Researcher: The binder covers a surface of a YjcQ family protein from Priestia, made of strands, neighbouring loops and parts of helices.

The target, possibly one domain of the protein, is: MNREKIRYSILKEIDNGNRPLHTEYEITQNEFCDIIQNFIDEGLLANAKVERMGSNKRVALIKGSRVTTEGKEYLSKNTAWSKAYSLAKEIRDWVK

The starting minibinder, 81 residues long, is: MSIEEVIEKLKEAEKEIEKLLKEGDKEKAKEFLENFVKELREKVSKELADVAEDVFIFMVYDGMDGKESTEFLIKYVKKNN

A model of the two together, with the target as the first chain:
Amino acid sequence: MNREKIRYSILKEIDNGNRPLHTEYEITQNEFCDIIQNFIDEGLLANAKVERMGSNKRVALIKGSRVTTEGKEYLSKNTAWSKAYSLAKEIRDWVK
Amino acid sequence: MSIEEVIEKLKEAEKEIEKLLKEGDKEKAKEFLENFVKELREKVSKELADVAEDVFIFMVYDGMDGKESTEFLIKYVKKNN
Repeated sequence: MNREKIRYSILKEIDNGNRPLHTEYEITQNEFCDIIQNFIDEGLLANAKVERMGSNKRVALIKGSRVTTEGKEYLSKNTAWSKAYSLAKEIRDWVK
Repeated sequence: MSIEEVIEKLKEAEKEIEKLLKEGDKEKAKEFLENFVKELREKVSKELADVAEDVFIFMVYDGMDGKESTEFLIKYVKKNN
């Protein structure tokens, strides 16, 4: 899956109040954590943290986080990915 | 609920999740996690429930070690008390 589609989908799921899972996008836990850290660094996601967990793994603490105004602008301006997200969501709806 | 009771519940939850995963019952582990998070949210706090969900998701979906997950949560509980 295209990395930009993955980034958009993850942020959109968070904005919808869902908890995206790295396995839904066939990416590793570390790749998921990198994406979340990038959102934090870019100012797109608030009240989230990526923390190290003993065995060289990381955990993304994103439940209860929120997409910032900048993040919502990012989502609204990427209309092509909005269509792709809607299709991917429809396919995965039954998993929730 | 006392901090000691919360810690014991976290340890018990970790053991049950590990047991279910070892038995190959991934769907039951998912259901247990959902119910446990709901219990934490109702009886302890939304904040702890959120963190516990984020941490235990990696046990259920990525096979992360339960001991490290539990140690992280215990540290979190003690820090925020």

How does it sit?

Modeller: Its third helix lies across the target's R19, L21, H22 and K63, while the following loop and fourth helix cover the target's M53. All structures and binding effects here are computed predictions, not experimental findings.

Researcher: The first mutant has D54->N and F58->Y. Binder D54 forms a salt bridge with target R19, packs on L61 and K63, and hydrogen-bonds to the backbone of I62 and K63. Binder F58 lies against target H22, Q29 and V59.

Modeller: The pair is predicted to be damaging, and no reliable binding arrangement emerges. Losing the charge that pairs with target R19 may matter, though the added hydroxyl could contribute.

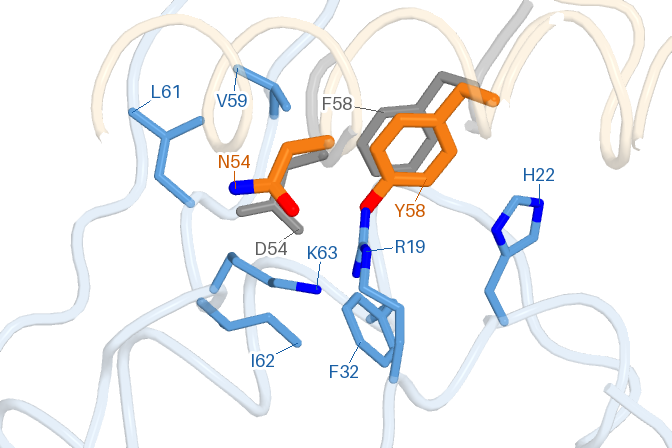
D54->N and F58->Y near target R19, H22 and K63, with old side chains gray, new ones orange and target residues blue. Each close-up shows one of several predicted models, with close polar atoms joined by dashes; only those that persist from model to model count as bonds in the text.

Researcher: What about D50->N with M64->E? Binder D50 touches target K63, and M64, in the loop, rests on target M53 and K57.

Modeller: The predicted effect is positive, making this the current lead. N50 keeps its contact, and E64 forms a salt bridge with target K57. Charge pairing plausibly suits that lysine, but neither change is tested alone.

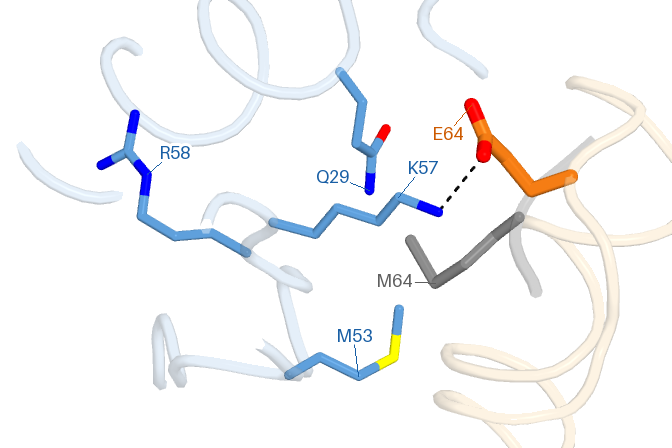
M64->E near target M53 and K57.

Researcher: Then L10->I, F58->S and S69->Q? Binder L10 has no lasting target contact, F58 now meets target Q29, M53 and K57, and S69 grazes M53.

Modeller: This is expected to be a stronger binder, and all three carry forward. I10 and S58 make no steady contact, while Q69 packs against target M53, probably through its longer reach. The ring at binder position 58 appears dispensable.

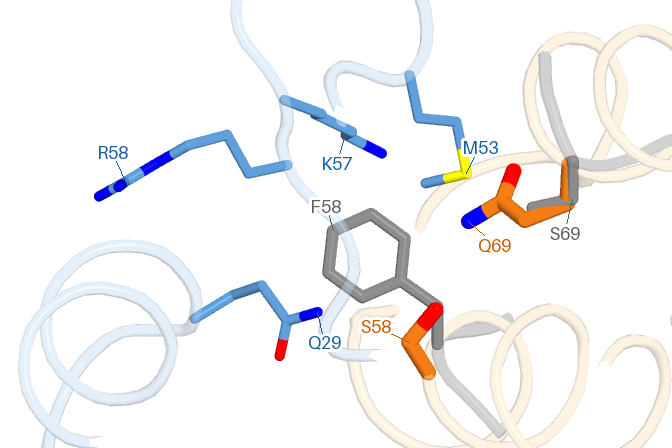
F58->S and S69->Q near target Q29, M53 and K57.

Researcher: How do E53->K and F72->D fare? Binder E53 leans on target K63, and F72, in the fourth helix, covers target E51, M53 and V59.

Modeller: They are expected to hurt badly, leaving no dependable placement. Both put like charges together, binder K53 by target K63 and binder D72 by target E51, and a hydrophobic contact is probably lost too.

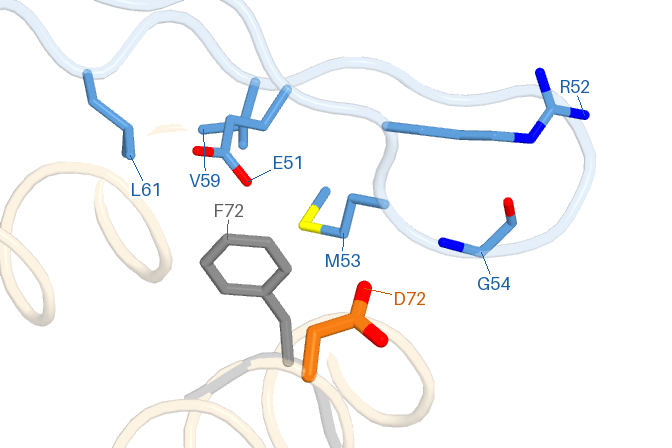
F72->D, overlaid on the earlier pose, near target E51, M53 and V59.

Researcher: And E53->Q with F72->L, replacing those same contacts?

Modeller: That mutant is far inferior by the score, again without a credible pose. Neither adds a charge, so repulsion cannot be the whole explanation. The acid, the broad aromatic ring or both may be needed.

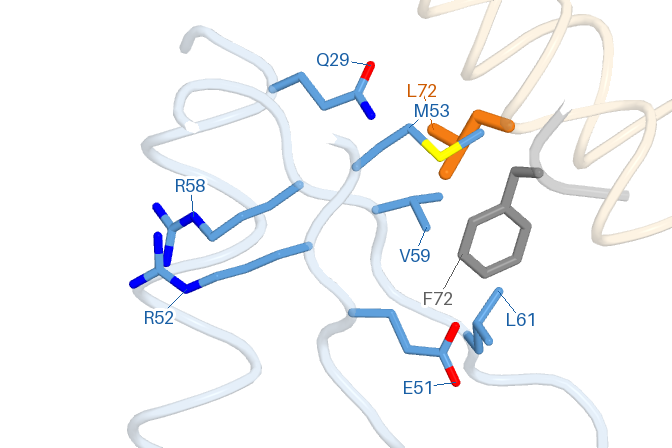
F72->L near target E51, M53 and V59.

Researcher: Consider D54->Y and E68->D. Binder D54 holds target R19 and the backbone of I62 and K63, while E68 touches target G54.

Modeller: The predicted effect is strongly negative. Binder Y54 packs on target L21, F32 and I62 and hydrogen-bonds to P20 and Q29, while D68 pairs with target K57. Binder E53, I57 and Y61 lose their contacts with target K63, R19 and L21 respectively. Other contacts appear, so the bulky ring probably displaces the binder.

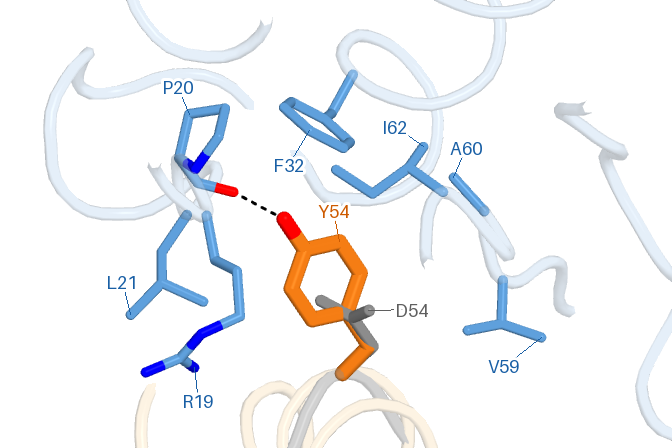
D54->Y, with the old binder overlaid on the new pose, near target R19, P20, L21 and I62.

Researcher: What of N50->W and F72->T? Binder N50 sits against target K63, and F72 against target E51, M53 and V59.

Modeller: A much weaker binder is expected, with no trustworthy pose. Every F72 replacement so far fares poorly, suggesting that the patch favors a large ring, although each has a companion change.

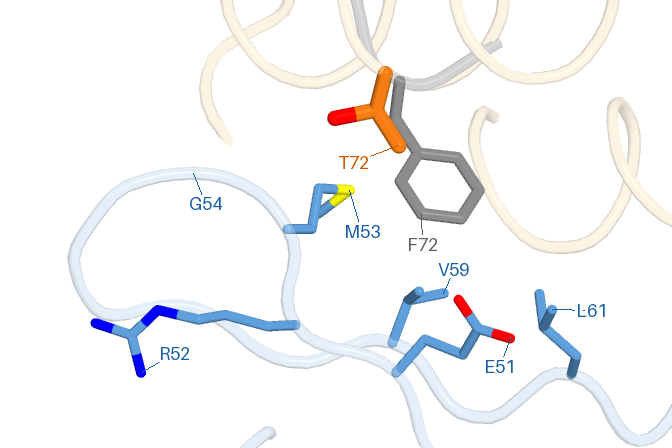
F72->T, overlaid on the earlier pose, near target E51, M53 and V59.

Researcher: Take I3->V and F56->Y, where neither binder residue steadily touches the target.

Modeller: They are predicted to be advantageous and join the current lead. Neither new side chain engages the target, but binder E53 gains a salt bridge with target K63, D54 packs on target A60, and D62 on target H22. The helices may settle slightly differently.

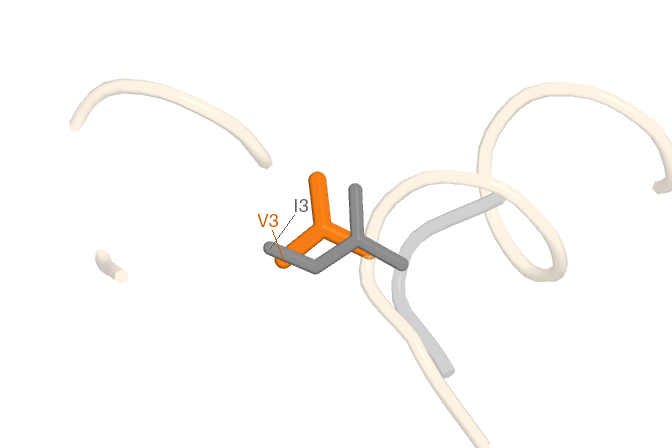
I3->V, with no target residue close enough to draw.

Researcher: And G63->V alone? That glycine in the binder's loop has no regular target contact.

Modeller: It is expected to help, and is kept. Binder V63 makes no steady contact either, so contacts do not explain the gain. Valine might stiffen the loop.

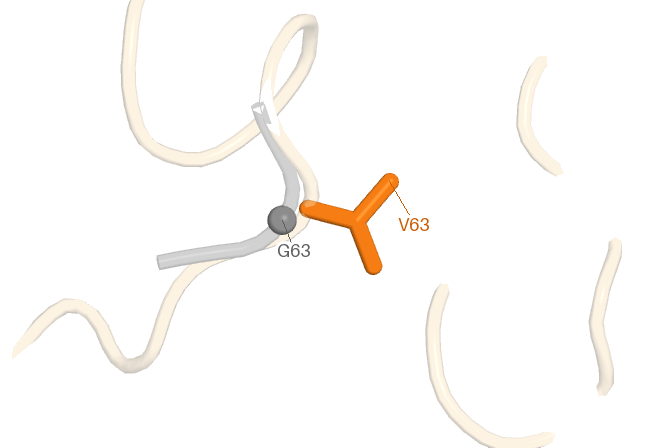
G63->V, with no target residue close enough to draw.

Researcher: Next come V55->Y and D62->H. Binder V55 brushes target M53, V59 and L61, and D62 hydrogen-bonds to target H22.

Modeller: This mutant is far inferior by the score and finds no convincing pose. Tyrosine may crowd the strands, and histidine may be a poorer partner for target H22 than a carboxylate.

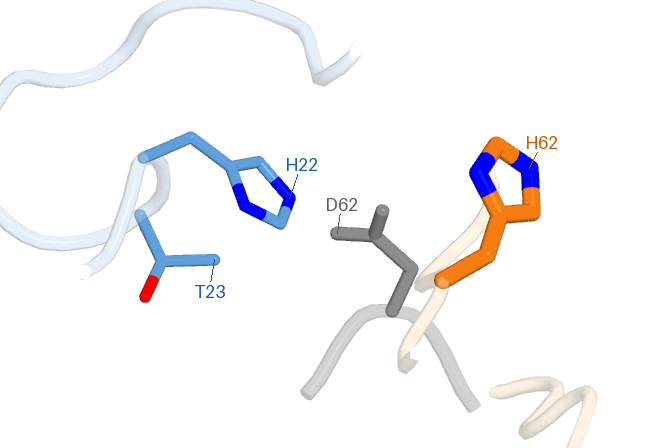
D62->H, overlaid on the earlier pose, near target H22 and T23.

Researcher: What about V55->W with I57->D? Binder V55 has those light contacts, and I57 packs against target R19 and L21.

Modeller: They are predicted to be very damaging, and the placement is uncertain. Tryptophan may not fit, and aspartate offers target L21 little hydrophobic surface, even with an arginine nearby.

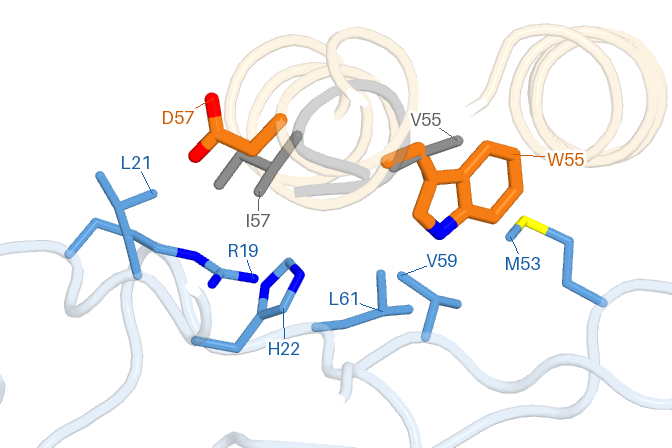
V55->W and I57->D, overlaid on the earlier pose, near target R19, L21 and V59.

Researcher: And D54->Q with E64->I? Binder D54 and E64 form salt bridges with target R19 and K57 respectively.

Modeller: The predicted effect is heavily negative. Binder Q54 retains the backbone hydrogen bonds, but both salt bridges go, and I64 only skims target K57. Binder E53 switches to target R19, while binder R41 approaches the like-charged target K63. Hydrogen bonding probably cannot replace the lost charges.

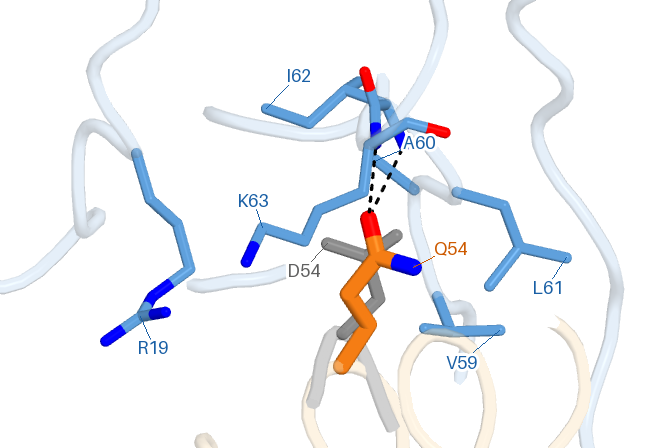
D54->Q near target R19, I62 and K63.

Researcher: How about N50->E and E68->V? Binder N50 touches target K63, and E68 now forms a salt bridge with target K57.

Modeller: They are expected to hurt severely, with no reliable arrangement. Valine cannot pair with the lysine, a likely cause, though binder E50 may share the responsibility.

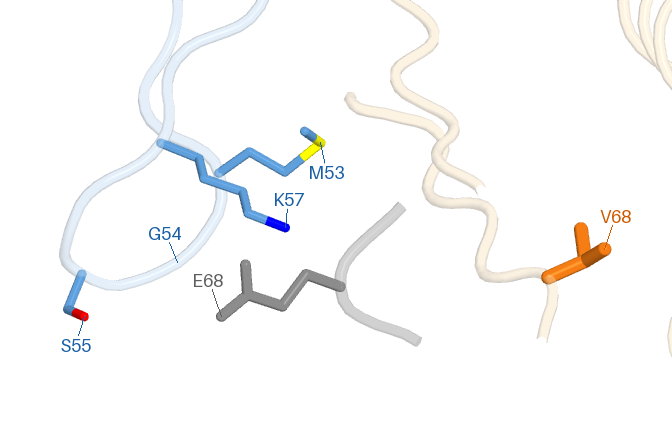
E68->V, overlaid on the earlier pose, near target G54 and K57.

Researcher: Then Q69->E by itself, where the binder's glutamine rests on target M53?

Modeller: It is expected to be a far weaker binder. Yet E69 keeps that packing and adds a salt bridge with target K57, so the contacts do not explain it. Another acid beside binder E64 and E68 may concentrate too much charge.

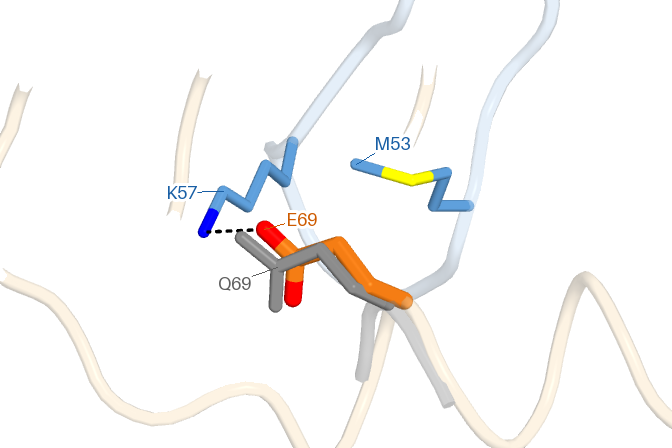
Q69->E near target M53 and K57.

Researcher: What about V55->A, Y61->R and Q69->K? Binder V55 lightly meets the strands, Y61 lies on target L21, and Q69 on target M53.

Modeller: Together they are predicted to be highly damaging, and no pose is dependable. Packing is probably lost, and the new positive charges may repel target R19 and K57. Their separate effects are unknown.

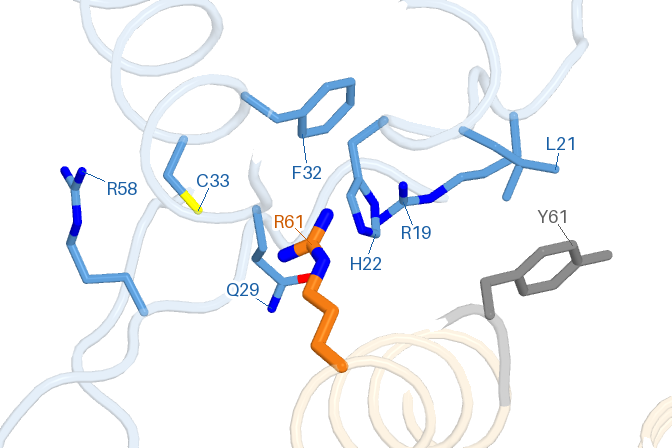
Y61->R, overlaid on the earlier pose, near target R19, L21 and H22.

Researcher: And E68->L alone, replacing the binder glutamate paired with target K57?

Modeller: It is far inferior by the score, without a credible placement. This isolates the position and suggests that its acid matters, consistent with the valine mutant.

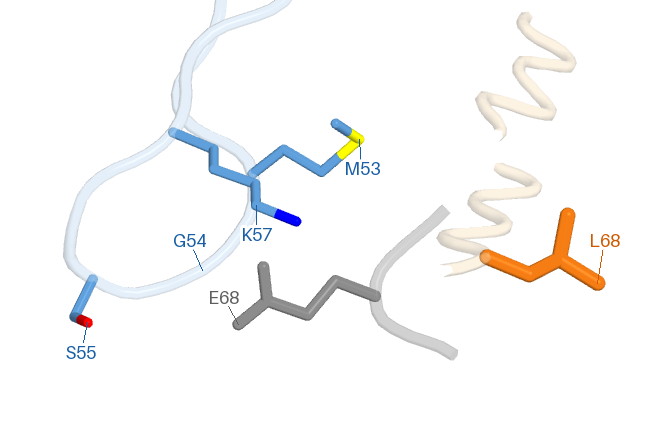
E68->L, overlaid on the earlier pose, near target G54 and K57.

Researcher: Which design comes out best overall?

Modeller: The current lead, carrying I3->V, L10->I, D50->N, F56->Y, F58->S, G63->V, M64->E and S69->Q. It is far superior to the start by the score, with a confidently predicted interface.

Its sequence is: MSVEEVIEKIKEAEKEIEKLLKEGDKEKAKEFLENFVKELREKVSKELANVAEDVYISMVYDVEDGKEQTEFLIKYVKKNN

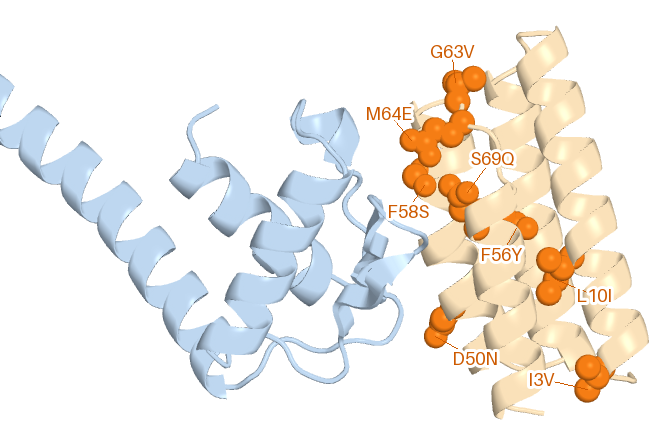
The final complex, target pale blue and binder pale orange, with side chains that differ from the start as orange spheres.

Researcher: What does this target want from a binder?

Modeller: The predictions favor acids facing its basic residues: binder D54 at target R19 and the nearby backbone, E53 at K63, and E64 and E68 at K57. Binder D62 supplies a hydrogen bond to target H22. Between these, they favor hydrophobic packing, with binder I57 and Y61 on target L21 and F72 over target M53 and V59. Neutral amides suit binder positions 50 and 69, and a modest valine suits 55.

They disfavor removing those acids, shrinking F72, adding bulk at binder positions 54 or 55, and placing another acid at 69. The evidence is clearest for binder E68 and Q69, since the other interface positions change only in combination.